# Mutational analysis of a nanobody against a bacterial carrier domain-containing protein

Target, a bacterial carrier domain-containing protein: MTKPEVIEVIKKNIVDNLDDIELDEIDASKSMKDYGANSLDIIEVVSCSMRDLDIKIPRSELADIGDIDGLADKFLEHVEE

Starting nanobody, numbered sequentially: ELQLVESGGGLVQAGGSLTVSCAASGRPLFVYPTGWSRQAPGKERELVAVITIRGNTNYADTVKGRFTISRDNAKNTLYLQMNSLKPEDTAMYYCAAMRSPRRPPDYWGQGTQVTVSG

Predicted complex (target, then binder):
């Protein structure tokens, strides 16, 4: 999978877990918090995305991720394993 | 919002082949686990084939070896190639998409009828 494809999976999970946002409104340079996500929303989006991508990432590796681009980079490292 | 429209159903002789298609719009199809379900008259809907976001496929035992699921991401389209068709394959075939490979489908098409005679 490519980074743009990984970003689309993350965006789909954002749209499915947050109300009142559309897929084309999401800028990957922004964080999920910028779109109103709380900590539980973020956990759910990350969990759904890891399940969709068939990857497992320790929570300690995810603690420093600030924006959607950074999350996609982390996911992509594990997809290619 | 993801919308799914099936096509390609019809009447086919036993032993024949048919491909049904599912055109997706509104969202990329590849971001969902997707699949085909079928419902014969008077029976419960049965999941027959699935393809994961990463492209792995699984089939019901009743169709394994005869049916092939595939996805064309550029055309945003899901396919089911059905070979060696039997009268028992007669059903309404539905395209479905799920939030997760282990959850019930969240999105359905309206279906396309496949009828196998003989």
């Amino acid at each position: 999978m490519t980074k743009p494809e990984v970003i689309e999976v993350i965006k789909k999970n954002i749209v499915d877990n947050l109300d009142d946002i559309e897929l084309d409104e999401i800028d990957a340079s922004k964080s999920m918090k910028d779109y109103g996500a709380n900590s539980l929303d973020i956990i759910e989006v990350v969990s759904c995305s890891m399940r969709d991508l068939d990857i497992k990432i320790p929570r300690s590796e995810l603690a420093d991720i600030g924006d959607i681009d950074g999350l996609a980079d982390k996911f992509l490292e594990h997809v290619e394993e | 919002e993801l919308q799914l429209v099936e096509s390609g159903g019809g009447l086919v002789q036993a032993g024949g082949s048919l491909t049904v298609s599912c055109a997706a719009s509104g969202r990329p199809l590849f971001v969902y686990p997707t699949g085909w379900s079928r419902q014969a008259p008077g029976k419960e809907r049965e999941l027959v084939a699935v393809i994961t976001i990463r492209g792995n496929t699984n089939y019901a035992d009743t169709v394994k070896g005869r049916f092939t699921i595939s996805r064309d991401n550029a055309k945003n389209t899901l396919y089911l190639q059905m070979n060696s068709l039997k009268p028992e394959d007669t059903a309404m075939y539905y395209c479905a998409a799920m939030r997760s490979p282990r959850r019930p489908p969240d999105y359905w098409g309206q279906g396309t009828q496949v009828t196998v005679s003989g």

All structures and effects on binding described here are computed predictions, not laboratory measurements.

## 1. V31Y/R54W

Modelled with the target, V31Y/R54W appears a far weaker binder than its parent, the starting nanobody. In CDR1, V31 rests against target E8, V9 and K12, with a backbone hydrogen bond to K12. In CDR2, R54 lies against target L53 and hydrogen-bonds to the backbone of target V79. Either aromatic replacement may be too bulky, but the mutant cannot be placed reliably.

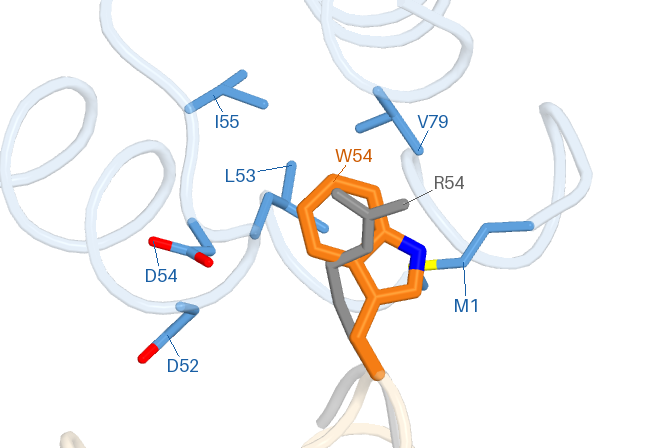
R54W overlaid on the parent's pose, with the old side chain gray, the new one orange, and target residues including L53 and V79 blue. Dashes in these pictures mark polar contacts in a single prediction; the text goes by what most predictions agree on, which may be fewer bonds.

## 2. Y32I/R54H

Introduced into the parent, Y32I/R54H is a large predicted setback. CDR1 residue Y32 originally leans on target K12, and both replacements shorten a contacting side chain. Without a dependable pose, their effects remain unresolved.

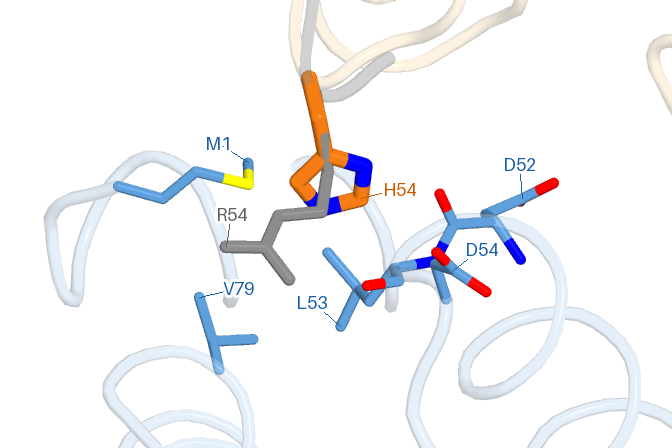
R54H overlaid on the parent's pose near target L53 and V79.

## 3. V31D/S100Y

Computed binding suffers greatly with V31D/S100Y. No trustworthy pose emerges, but aspartate would put a negative charge beside target E8. Tyrosine also adds bulk in CDR3, where S100 only grazes target R51.

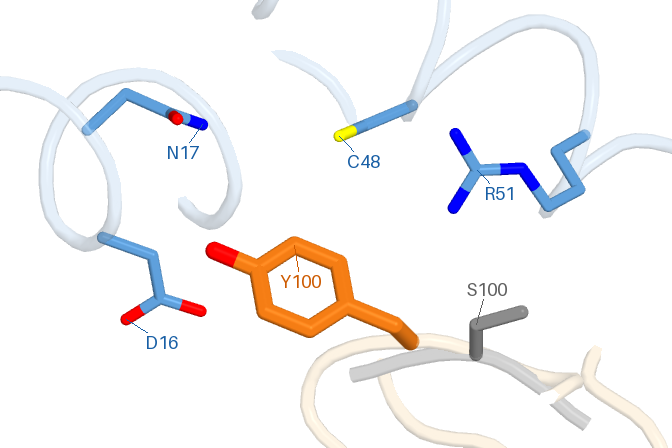
S100Y overlaid on the parent's pose near target C48 and R51.

## 4. I53L/S100Y

Against the parent, I53L/S100Y is predicted to bind worse. I53 in CDR2 contacts target M1 and D52. Leucine's different branching or the bulk of Y100 could disturb the fit, although the mutant's placement is uncertain.

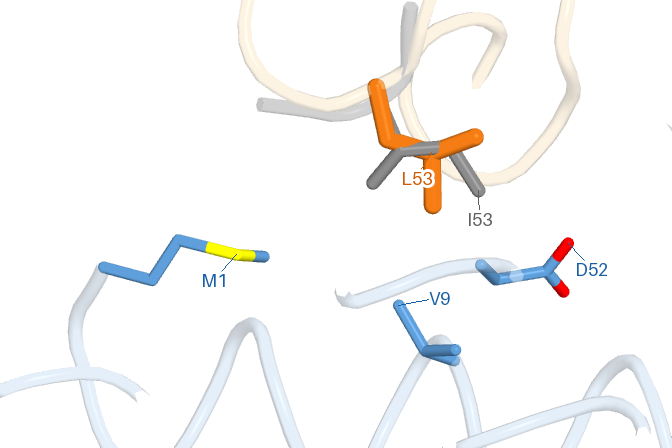
I53L beside target M1, V9 and D52.

## 5. V31S/Y107W

With V31S/Y107W, predicted binding deteriorates. The new contacts are unclear. Because CDR3 residue Y107 has no stable target contact, losing valine's nonpolar packing is the likelier cause.

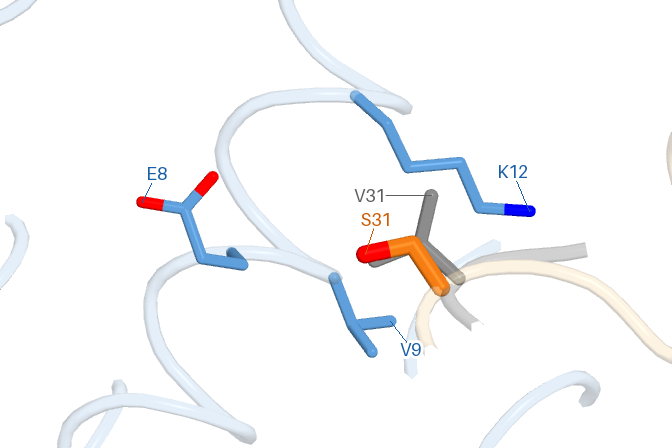
V31S beside target E8, V9 and K12.

## 6. V31E/R54I

The modelled V31E/R54I mutant seems a much weaker binder. It has no reliable pose, but glutamate could repel target E8, and isoleucine cannot reproduce arginine's hydrogen bond to target V79.

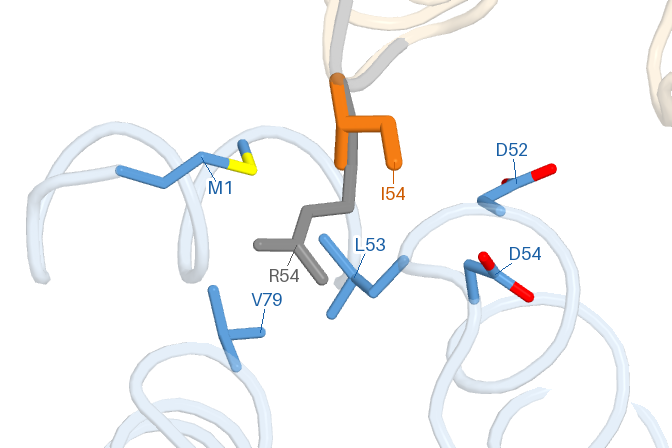
R54I overlaid on the parent's pose near target L53 and V79.

## 7. Y32L/R54V

Introducing Y32L/R54V sets predicted binding back. The shorter side chains may fall short of target K12 and L53, respectively, though the pose is too uncertain to tell.

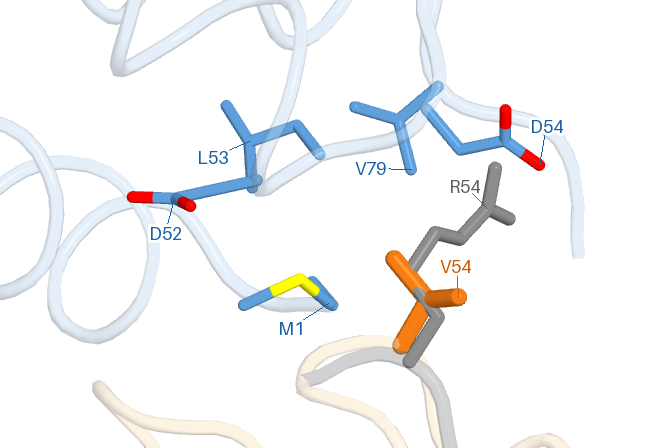
R54V beside target L53 and V79.

## 8. R27T/R99K

R27T/R99K neither clearly helps nor hurts computed binding, and is not retained. CDR1 residue R27 forms a salt bridge with target D16 and touches target L23, whereas threonine makes no lasting contact. In CDR3, R99 lies against target D16 and hydrogen-bonds to its backbone, whereas lysine only brushes it. These losses do not explain the neutral outcome.

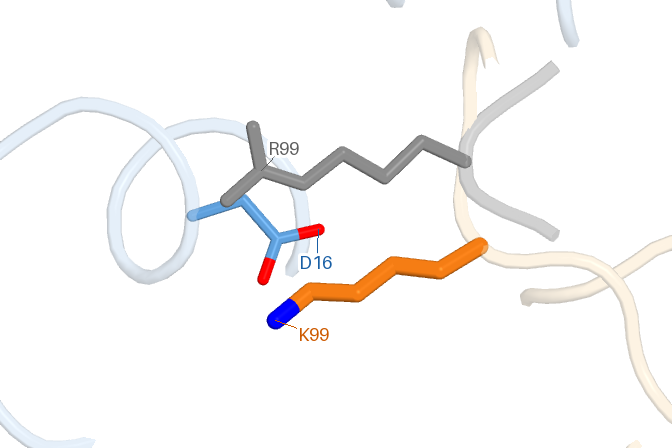
R99K beside target D16.

## 9. R54Q/R99Q

Compared with the parent, R54Q/R99Q is expected to bind worse. Removing two positive charges may weaken attraction to this acidic target, but no dependable pose shows which position matters.

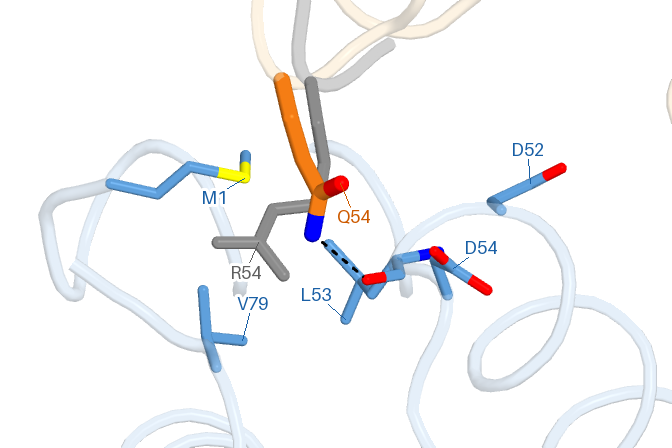
R54Q beside target L53, D54 and V79.

## 10. R99K/P101A

Predicted binding improves with R99K/P101A, which becomes the parent. K99 stays against target D16, exchanging arginine's hydrogen bond there for a backbone hydrogen bond to target K12. Where P101 had no stable contact, A101 meets target R51 and forms a backbone hydrogen bond to target D52. Neighbouring S100 gains hydrogen bonds to both residues.

Replacing proline frees a backbone NH and relaxes the loop, plausibly letting CDR3 settle against the target helix. Neither mutation is tested alone, however.

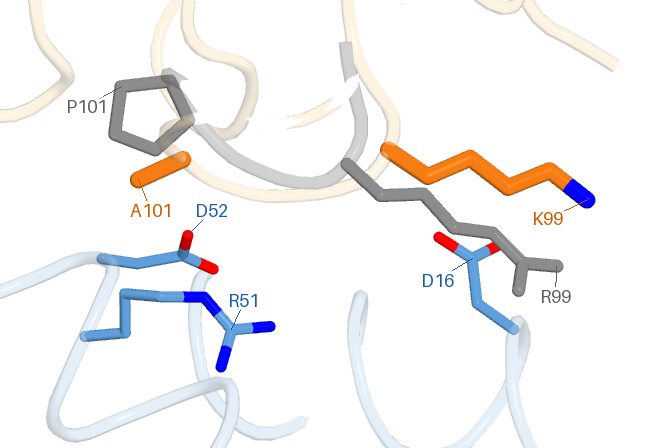
R99K/P101A beside target D16, R51 and D52.

## 11. I53V/D106E

In the modelled complex, I53V/D106E appears a stronger binder, and both mutations are kept. The smaller V53 retains target D52 but releases M1, while CDR3 position 106 has no stable contact before or after. Binder S100 gains packing against target C48 and loses its hydrogen bond to target R51. These exchanges do not clearly explain the gain.

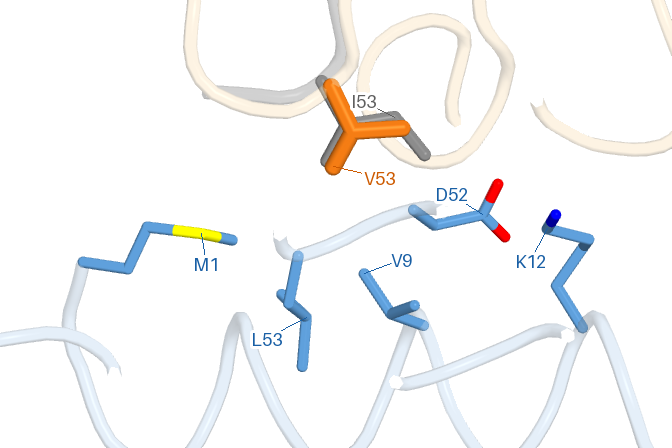
I53V beside target M1 and D52.

## 12. R54M/S100E

In this parent, R54M/S100E is a predicted improvement and is carried forward. M54 gives up arginine's hydrogen bonds to the backbone of target L53 and V79, but nestles against target M1 and L53, nonpolar partners suited to flexible methionine. E100 trades serine's contacts with target C48 and D52 for a salt bridge to target R51, while binder A101 loses a backbone hydrogen bond to that arginine. Either mutation could supply the benefit.

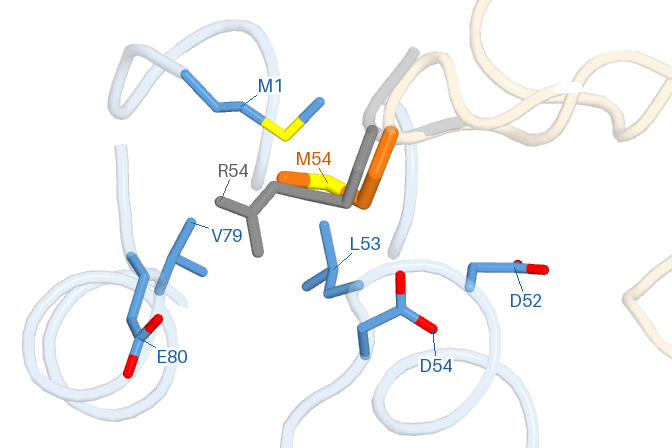
R54M beside target M1, L53 and V79.

## 13. N56R/K99E

N56R/K99E hurts computed binding. In CDR2, R56 turns a glancing contact with target D54 into a salt bridge. E99, however, loses the backbone hydrogen bond to target K12 and sits against the like-charged target D16. That penalty probably outweighs the new bridge.

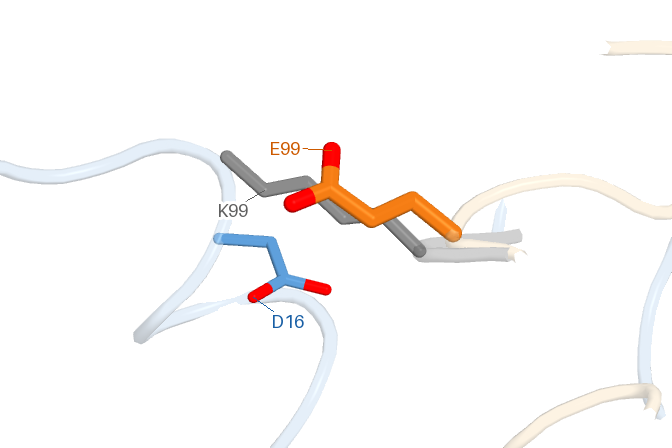
K99E beside target D16.

## 14. Y32I/P33L

Set against the parent, Y32I/P33L is predicted to be far worse. I32 loses tyrosine's contact with target K12, and L33 loses proline's faint contact with target D52. Binder R27 also leaves target L23, and K99 leaves target K12 and D16, suggesting that disturbing CDR1 unsettles CDR3 too.

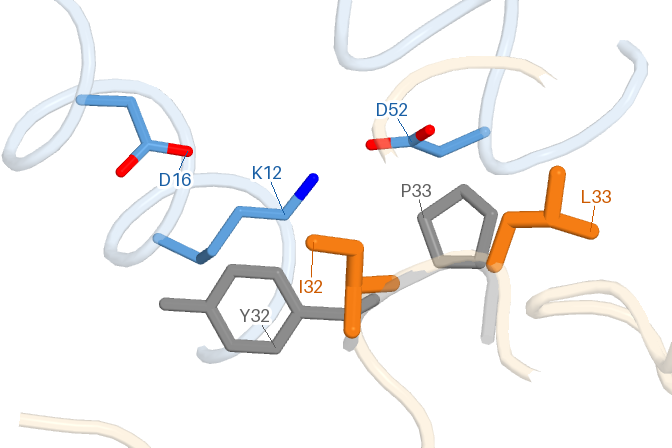
Y32I/P33L with target K12, D16 and D52.

## 15. M54L/K99V

With M54L/K99V, expected binding deteriorates sharply. L54 preserves contact with target M1 and L53, whereas V99 loses the hydrogen bond to target K12 and scarcely reaches D16. Replacing a long, positive side chain with a short, branched one is therefore the likelier cause, though it is not isolated.

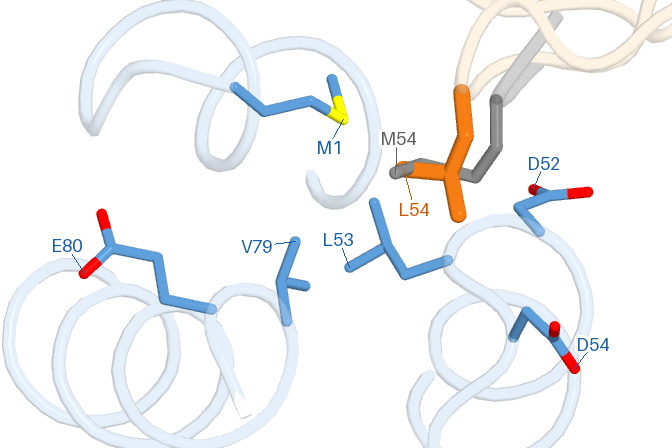
M54L beside target M1 and L53.

## 16. E100S/R102G

As modelled, E100S/R102G seems a stronger binder and becomes the parent. Restored S100 gives up the salt bridge to target R51, but fits against target C48 and hydrogen-bonds to its backbone and to target D52. Binder A101 regains its backbone hydrogen bond to target R51. G102 makes no stable contact, but removing an arginine that skimmed target R51 may ease repulsion or let CDR3 bend more freely.

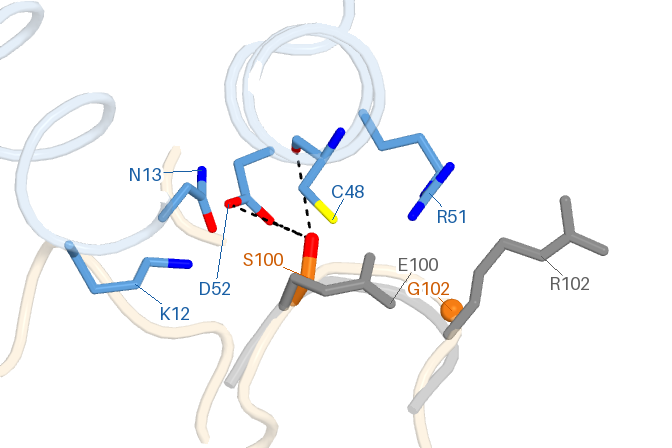
E100S/R102G beside target C48, R51 and D52.

## 17. F30Y/V53K

Introducing F30Y/V53K is a severe setback for predicted binding. In the parent, CDR1 residue F30 lies across target E5 and E8, and V53 against target D52. The added hydroxyl or the long, charged lysine may fit poorly, but the mutant cannot be positioned with confidence.

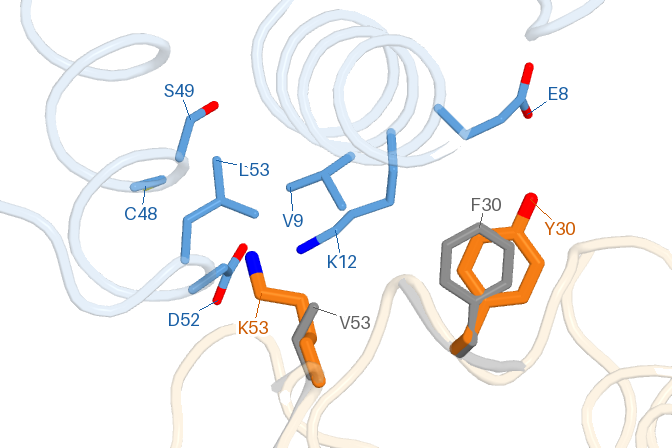
F30Y/V53K overlaid on the parent's pose near target E8, K12 and D52.

## The resulting design and the target's preferences

The best design is mutant 16, carrying I53V/R54M/R99K/P101A/R102G/D106E. It is predicted to bind far better than the starting nanobody, with a confidently modelled interface.

Final sequence: ELQLVESGGGLVQAGGSLTVSCAASGRPLFVYPTGWSRQAPGKERELVAVITVMGNTNYADTVKGRFTISRDNAKNTLYLQMNSLKPEDTAMYYCAAMKSAGRPPEYWGQGTQVTVSG

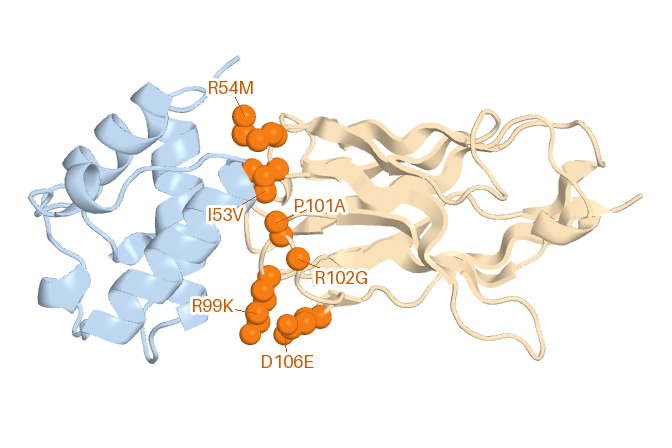
The final complex, with the target pale blue, the binder pale orange and side chains differing from the start as orange spheres.

The predictions favor keeping aromatic F30 and Y32 and compact, nonpolar V31 against the target helix bearing E5, E8, V9 and K12. Binder R27 pairs with target D16, although that bridge may be dispensable. In CDR2, they favor a small nonpolar residue at 53 against target D52, and methionine at 54 against target M1 and L53. In CDR3, they favor a long, positive residue at 99 beside target D16, followed by small residues: serine and alanine that hydrogen-bond to target C48, R51 and D52, then glycine.

They disfavor acidic or short, branched residues at binder position 99, tyrosine at 100, and the replacements tried at 30 to 33. Because every mutant carries two mutations, these preferences at single positions remain inferences.